Substitutions in a nanobody modeled against a Bacillus SunI-like protein

The target is the sublancin immunity protein SunI-like PH domain-containing protein from an unclassified Bacillus.

Target sequence: MTVEIMDNEDFIILKWQLSHIEIPKNDILSIKQDDTYAGDPSATVRLGFPYASTDRLLIETRHDKYLVFTNESPKFLRILQTEVK

Starting nanobody, numbered sequentially like the target: EVQLVESGGGLVEAGGSLRLSCVASGLTLSDYNMAWFRQVPGQEREFVSHIWWKDDITYYADSVKGRFTISRDNAKNAMYLQMNELKPDDTAVYYCAAIPNNVILRKNSDGYDFWGQGTQVTVSS

The predicted pose of the binder on its target:
């Protein structure tokens, strides 16, 4: 029961329960680790559960602020760093 | 007092290379995520590159990817930007900046705590 993260060259894809979210990588403005249990209350989209996760990633885009409860922060970092050929 | 001091700018012909340095005092670079920004007069500061406090994790703006390389030397408390294959569009004042290490990536300039005074890079055609 974790948030799934995938990517292609242009998008980050998040899947949680029935939600399927595609975020253009170019829309991402910042990524920040949130150190609070419940996470930033200003997030417009919240994915995952706090009780089953070690990390809270706040992803700010041009349009929305996503709070992701995850155990996979290193995977998010690697996907953002993936070089485009 | 925290100070970030850039150096290494100058005039270079298109296709040439420059290496910028940012030396910190009053802070330890390994405690911060560091970035390079650049600014042309009349425009907002533009994100260039980012290096994470802990690992070799780096991020580059599309316009410089493959040509610029960010690095750091924690023993010298210094960060560098190697700029190859320079183009006239790279002409700008280049700034180093520091942000707390819980901010993994920040592409806009308004969230950075500390800034250098800038070094001019001019690329002639």
């Amino acid at each position: 029961m974790t948030v799934e993260i995938m990517d292609n060259e242009d998008f980050i894809i998040l899947k949680w329960q029935l939600s399927h979210i595609e975020i253009p990588k170019n829309d991402i403005l910042s990524i920040k680790q949130d150190d609070t249990y419940a996470g930033d209350p200003s997030a417009t989209v919240r994915l995952g559960f706090p009780y089953a996760s070690t990390d809270r990633l706040l992803i700010e885009t041009r349009h929305d602020k996503y709070l992701v409860f995850t155990n996979e922060s290193p995977k998010f970092l690697r996907i953002l760093q993936t070089e485009v050929k | 007092e925290v100070q970030l001091v850039e150096s290494g700018g100058g005039l270079v012909e298109a296709g040439g290379s420059l290496r910028l340095s940012c030396v910190a005092s009053g802070l330890t670079l390994s405690d911060y995520n560091m970035a390079w920004f650049r600014q042309v007069p009349g425009q907002e500061r533009e994100f260039v590159s980012h290096i994470w406090w802990k690992d070799d994790i780096t991020y580059y703006a599309d316009s410089v990817k493959g040509r610029f390389t960010i690095s750091r030397d924690n023993a010298k408390n210094a960060m560098y930007l190697q700029m190859n294959e320079l183009k006239p569009d790279d002409t700008a004042v280049y700034y180093c900046a520091a942000i707390p290490n819980n901010v993994i990536l920040r592409k806009n300039s308004d969230g950075y705590d500390f800034w250098g005074q800038g070094t001019q890079v001019t690329v002639s055609s």

All structures and effects here come from comparing computed models, and none is measured.

When D56H and L105Y are modeled together, the complex is about as stable as the starting one. The binder's Leu105, in CDR3, lies against target Ile31 and forms a backbone hydrogen bond with it. The larger Tyr105 keeps both contacts and also reaches target Ile28, Leu29, Ser30 and Val84. However, binder Lys107 loses target Ile28, and His56 in CDR2 gives up the faint contact of Asp56 with target Gln81. Gains and losses may cancel, and the starting design remains the running best.

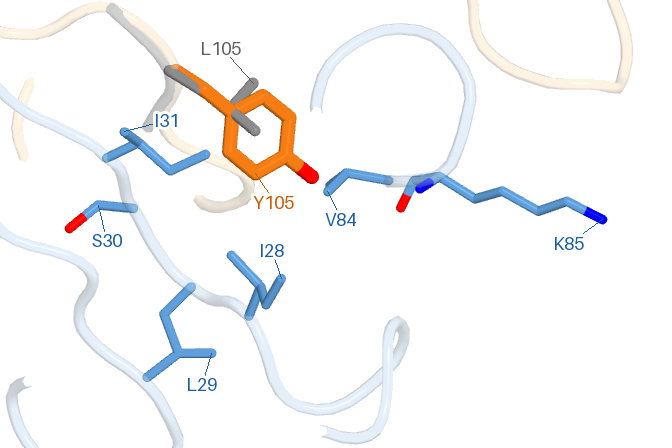
L105Y beside target residues 28 to 31, Val84 and Lys85, with the old side chain gray, the new one orange and the target blue. Throughout, dashed lines are the polar contacts of just the one model drawn; only those that persist from model to model count as bonds in the text.

The variant with T58H, P100T and L105M is a predicted improvement on the running best. Flexible and nonpolar, Met105 extends from target Ile31 to Ile28 and Leu29 and adds a backbone hydrogen bond to Ser30, although binder Lys107 stops packing against Ile28. His58 only grazes the target, and position 100 has no steady contact before or after. Methionine is a plausible contributor, but its effect is not isolated. All three substitutions are carried forward.

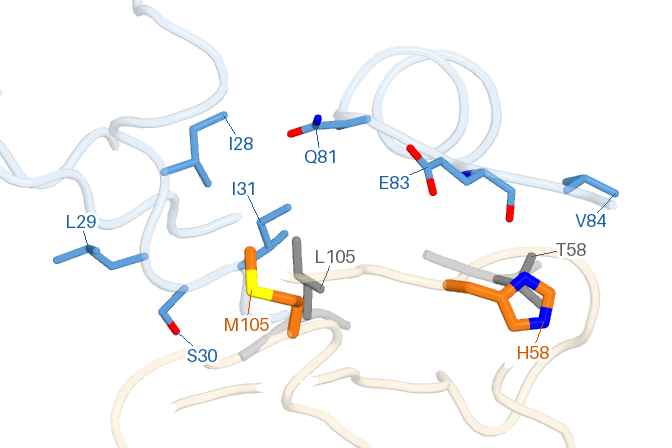
L105M and T58H with target residues 28 to 31, Gln81, Glu83 and Val84.

The I57F variant is predicted to bind less strongly. In CDR2, Phe57 rests against the target's helical Leu77, which Ile57 only brushed, but the whole binder shifts. Its framework Lys65 loses a salt bridge to target Glu83, and Met105 trades target Leu29 for Gln81. Accommodating the ring seems to cost more than it returns, and the variant is dropped.

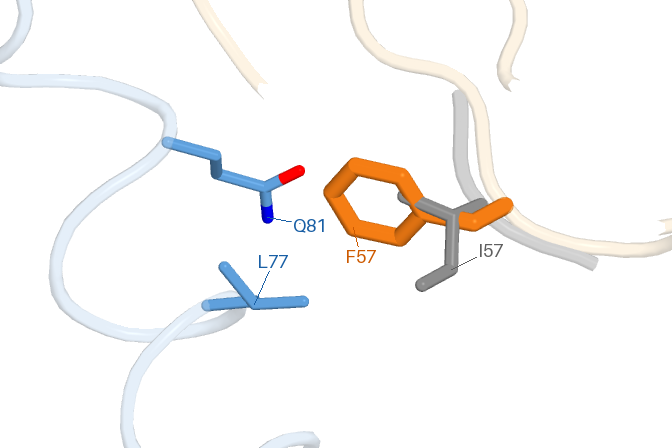
I57F near target Leu77 and Gln81, with the old binder laid onto the new pose.

For M105L with K107I, the prediction is an impaired binder. Leu105 retains only target Ile31, giving up methionine's wider reach. Ile107 preserves the contacts with target Leu29 but lacks the amino group with which lysine bonds to the backbone of target Ile28. Either loss could matter, and neither substitution is kept.

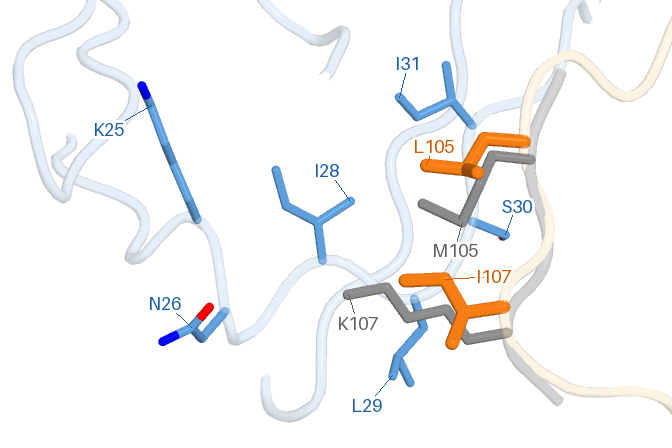
M105L and K107I beside target Lys25, Asn26 and residues 28 to 31.

The variant with N102K and V103M shows greatly reduced binding in the model. In the running best, Asn102 bonds to the backbone of target Gln33 through both its main chain and its side chain, while Val103 lies against target Lys32. The longer replacements may disrupt this close fit, but the variant has no reliable placement on the target from which to judge. It is discarded.

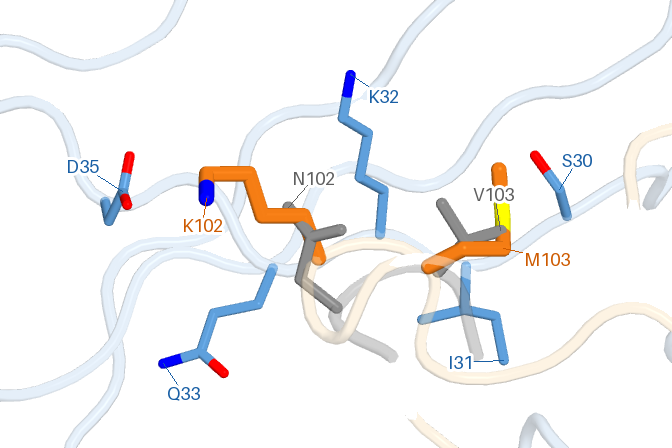
V103M and N102K near target residues 30 to 33 and Asp35.

D55Y with I57F leaves the binder's predicted hold on the target much tighter. Asp55 had no steady contact, whereas Tyr55 covers target Pro74 and Leu77, and Phe57 now meets Leu77, Leu80 and Gln81. Aromatic rings suit this largely nonpolar helical surface. Binder Trp52 gains target Gln33, and His58 and Tyr60 gain backbone hydrogen bonds with target Thr82, although the Lys65 salt bridge and the Met105 bond to target Ser30 disappear. Since I57F alone was unfavorable, the gain depends on Tyr55, either by itself or in cooperation with Phe57. Both enter the running best.

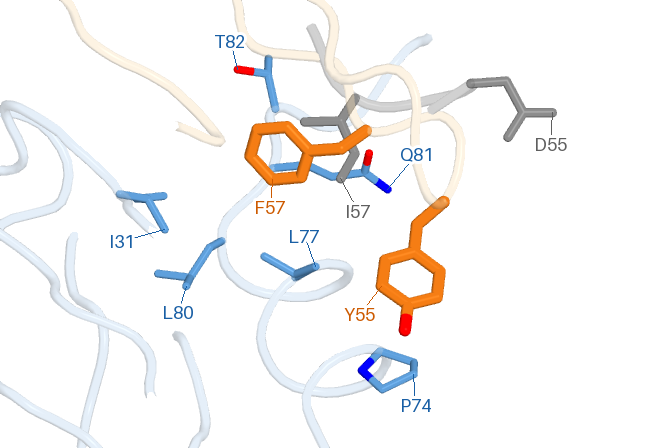
I57F and D55Y with target Ile31, Pro74, Leu77, Leu80, Gln81 and Thr82.

When N101K is modeled, the complex is destabilized. Neither asparagine nor lysine at this CDR3 position touches the target steadily, so the contacts do not explain the loss. Asn101 stays.

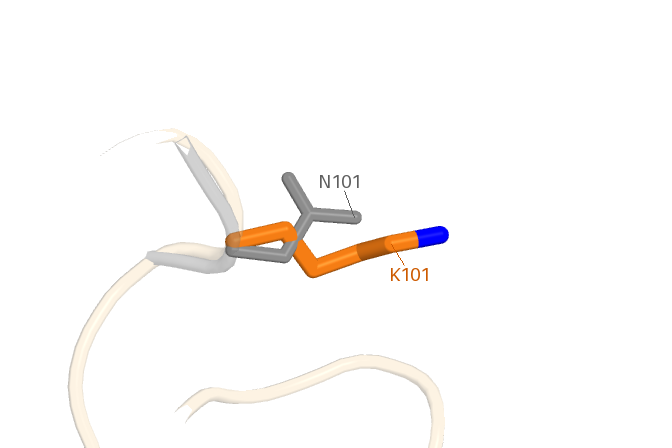
N101K, with no target residue close enough to be drawn.

N33S, in the binder's CDR1, is a computed improvement on the running best. Again, neither side chain has a steady target contact. The smaller serine might help the binding loops settle, but that is conjecture. Ser33 is carried forward.

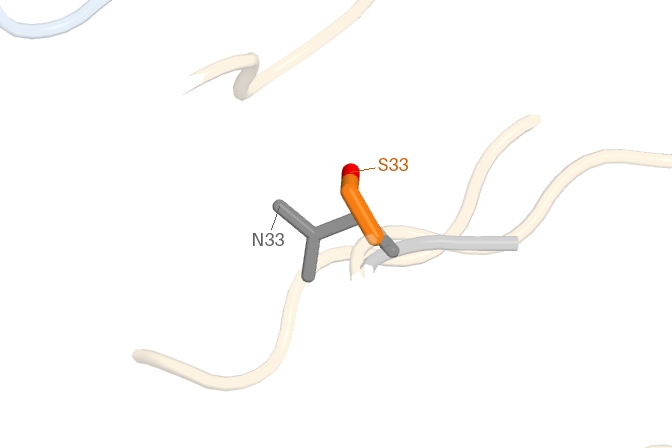
N33S, with no target residue near enough to appear.

The variant with N102E and M105S is expected to bind far less strongly. Glu102 keeps the main-chain pairing with target Gln33 but loses the additional bond, consistent with a carboxylate that cannot donate a hydrogen bond. Ser105 still contacts target Ile31, though with much less nonpolar surface than methionine offers. Backbone pairing alone appears insufficient, and both substitutions are dropped.

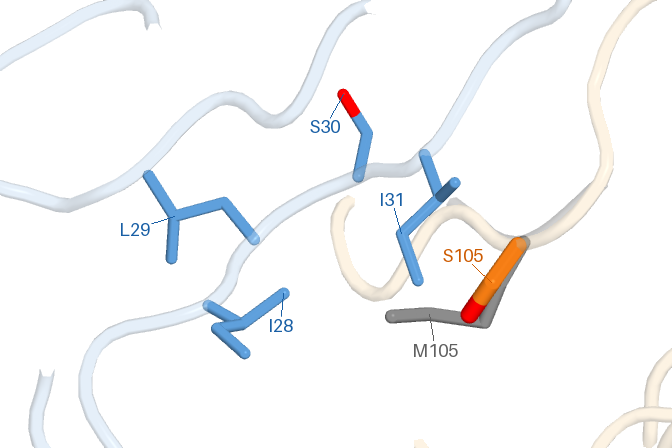
M105S beside target Ile28, Leu29, Ser30 and Ile31.

For H58N, the prediction is a roughly equivalent binder. Asn58 keeps the backbone hydrogen bond to target Gln81 but loses the one to Thr82, and packing against Thr82 passes from binder Tyr60 to Tyr59. A position that works through its main chain may tolerate such an exchange of polar side chains. His58 remains.

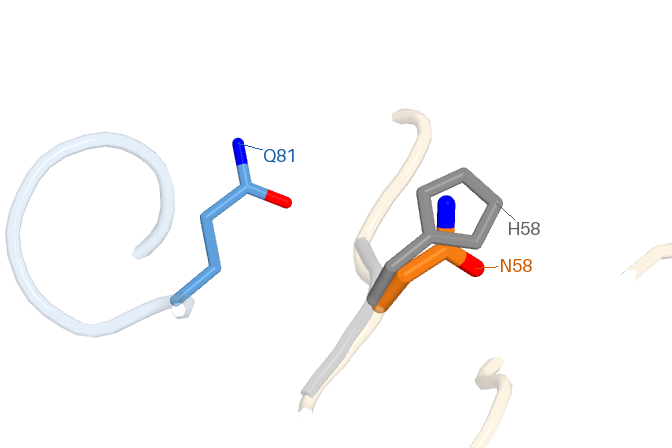
H58N beside target Gln81.

The variant with F57I and M105L shows sharply reduced binding in the model. Ile57 touches target Leu77 and Gln81 but falls short of Leu80, which binder Tyr59 picks up, and His58 and Tyr60 lose their bonds to target Thr82. Leu105 makes the same contacts that Met105 now does. This points toward position 57 without isolating it, and the running best stands.

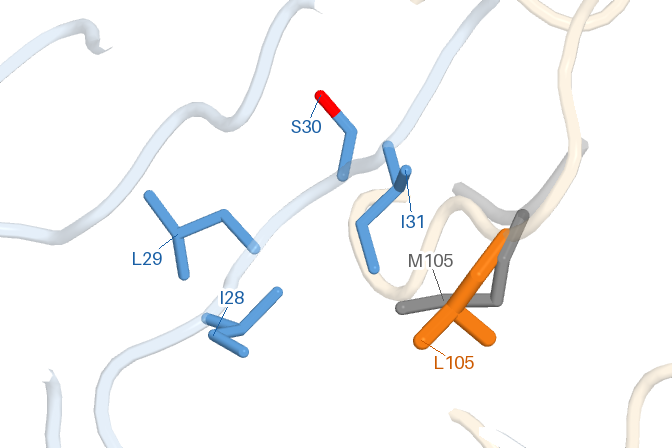
M105L alongside target residues 28 to 31.

F57I with K107R leaves the predicted hold much looser. Ile57 again misses target Leu80. Arg107 conserves the positive charge and the backbone pairing with target Leu29, yet loses lysine's bond to Ile28 and its packing against both residues. Charge alone apparently does not reproduce the fit of lysine. Neither substitution is retained.

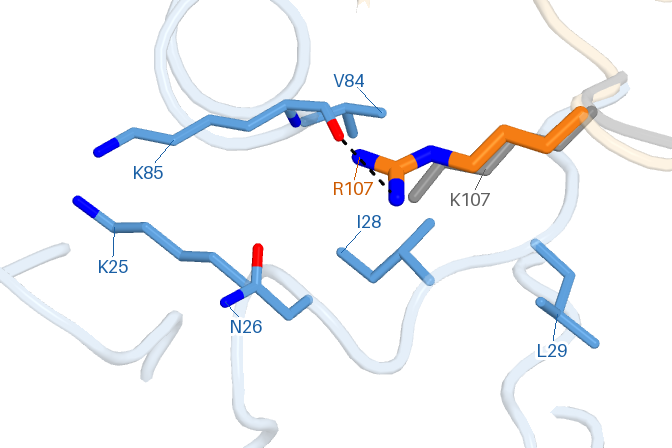
K107R near target Lys25, Asn26, Ile28, Leu29, Val84 and Lys85.

When F57L, V103I and K107G are modeled together, the complex is greatly destabilized. The substitutions remove the ring on the target helix, enlarge the residue next to target Lys32, and delete the side chain that bonds to target Ile28. No dependable binding geometry emerges, so the loss cannot be apportioned. The variant is set aside.

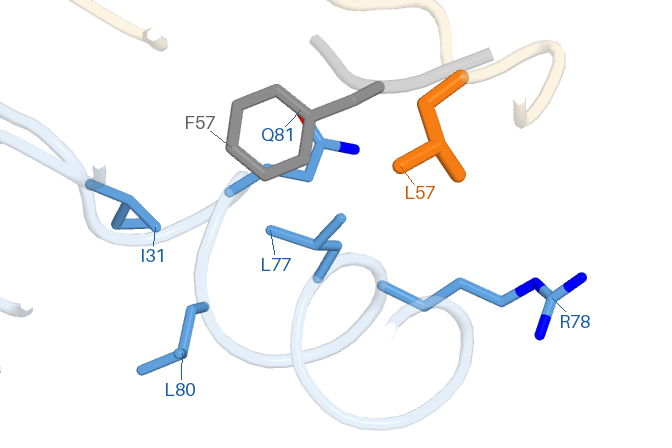
F57L with target Ile31, Leu77, Arg78, Leu80 and Gln81.

The combination of D56E, F57L and Y59T is a large predicted regression from the running best. Leu57 fails to reach target Leu80, the small Thr59 gives up tyrosine's packing against target Gln81, and Glu56 has no steady contact. Binder Tyr55 also leaves target Pro74, and His58 loses both backbone bonds. Removing two rings seems to loosen CDR2 broadly, and all three substitutions are dropped.

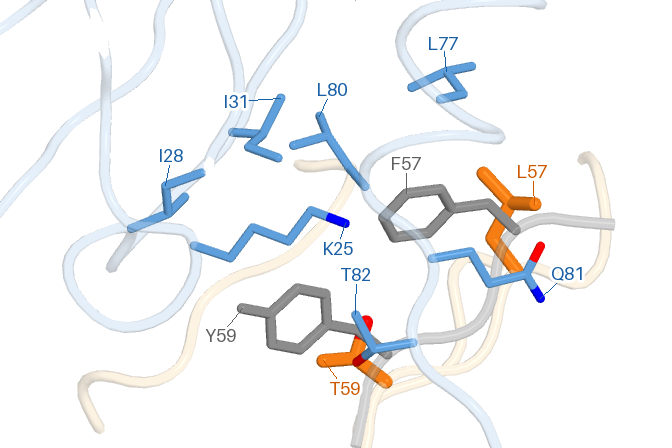
F57L and Y59T with target Lys25, Ile28, Ile31, Leu77, Leu80, Gln81 and Thr82.

The variant with W52Y, F57I and M105L is predicted to bind far less strongly. The broad indole of Trp52 spans target Gln33 and Leu77, whereas Tyr52 merely grazes Leu77. Ile57 once more misses target Leu80, and Leu105 keeps its contacts with target Ile31. Because F57I with M105L already fared poorly, the cost of W52Y itself is uncertain. The running best is unchanged.

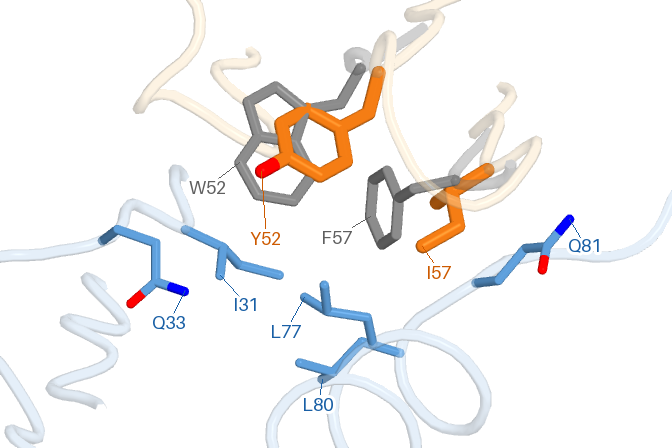
F57I and W52Y with target Ile31, Gln33, Leu77, Leu80 and Gln81.

For F57M, V103D and I104F, the prediction is a severely impaired binder. Met57 retains target Gln81 but loses both helical leucines, while binder Trp52, Tyr55 and His58 also shed contacts. Asp103 lies against target Lys32 without forming a salt bridge, and Phe104 touches the same target residues as Ile104: Ile31, Lys32, Gln33 and Leu77. The visible losses center on CDR2, though any of the substitutions could contribute. None is kept.

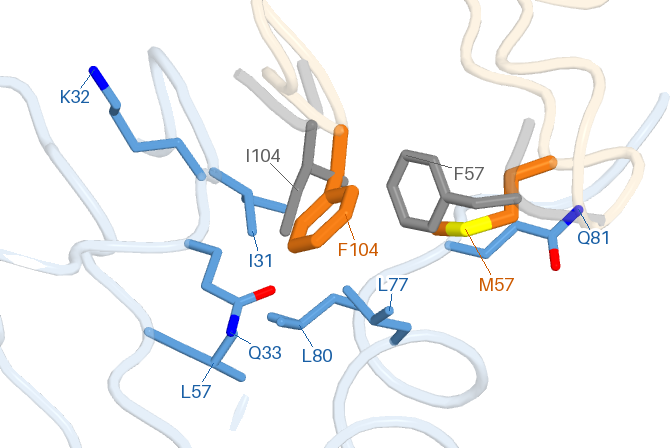
I104F and F57M with target residues 31 to 33, Leu57, Leu77, Leu80 and Gln81.

The variant with H58M, Y59K and I104L shows much weaker binding in the model. Lys59 donates hydrogen bonds to the target backbone at Leu80, Gln81 and Thr82, and Leu104 preserves isoleucine's contacts. However, Met58 loses the backbone bonds of His58, binder Tyr60 leaves target Thr82, and Tyr55 leaves target Pro74. The new bonds apparently do not compensate for the disturbed CDR2 arrangement, and the variant is discarded.

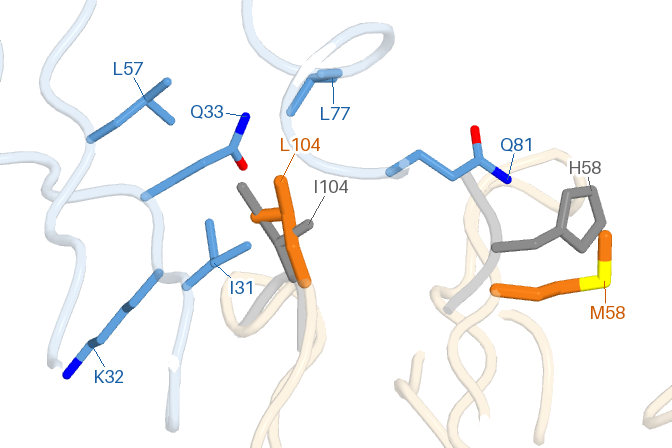
I104L and H58M with target residues 31 to 33, Leu57, Leu77 and Gln81.

The best design overall carries N33S, D55Y, I57F, T58H, P100T and L105M. Its interface is confidently modeled, and it is predicted to bind far better than the starting nanobody.

Final sequence: EVQLVESGGGLVEAGGSLRLSCVASGLTLSDYSMAWFRQVPGQEREFVSHIWWKYDFHYYADSVKGRFTISRDNAKNAMYLQMNELKPDDTAVYYCAAITNNVIMRKNSDGYDFWGQGTQVTVSS

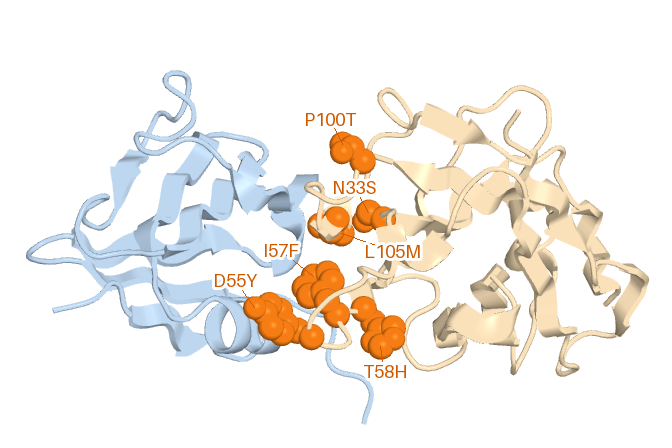
The final complex, with the target pale blue, the binder pale orange and side chains that differ from the start as orange spheres.

The predictions favor a binder that engages two neighboring surfaces. Along the target strand from Leu29 to Gln33, CDR3 pairs its backbone through Asn102, Ile104, Met105 and Lys107. The favored side chains are a short hydrogen-bond donor at 102, compact nonpolar residues at 103 and 104, methionine at 105, and a lysine at 107 that reaches the backbone of target Ile28. On the target helix bearing Pro74, Leu77 and Leu80, the models favor the aromatic CDR2 group of Trp52, Tyr55 and Phe57. Beside it, binder Tyr59 packs against target Gln81, while His58 and Tyr60 bond with Thr82. Asparagine is tolerated at 58, and away from the interface serine is preferred to asparagine at binder position 33.

The predictions argue against introducing Phe57 without Tyr55, replacing that phenylalanine with an aliphatic residue once both rings are present, and placing charged residues at binder positions 101 to 103. Most of these preferences come from combined substitutions, so they describe a favorable arrangement more securely than the worth of any single side chain.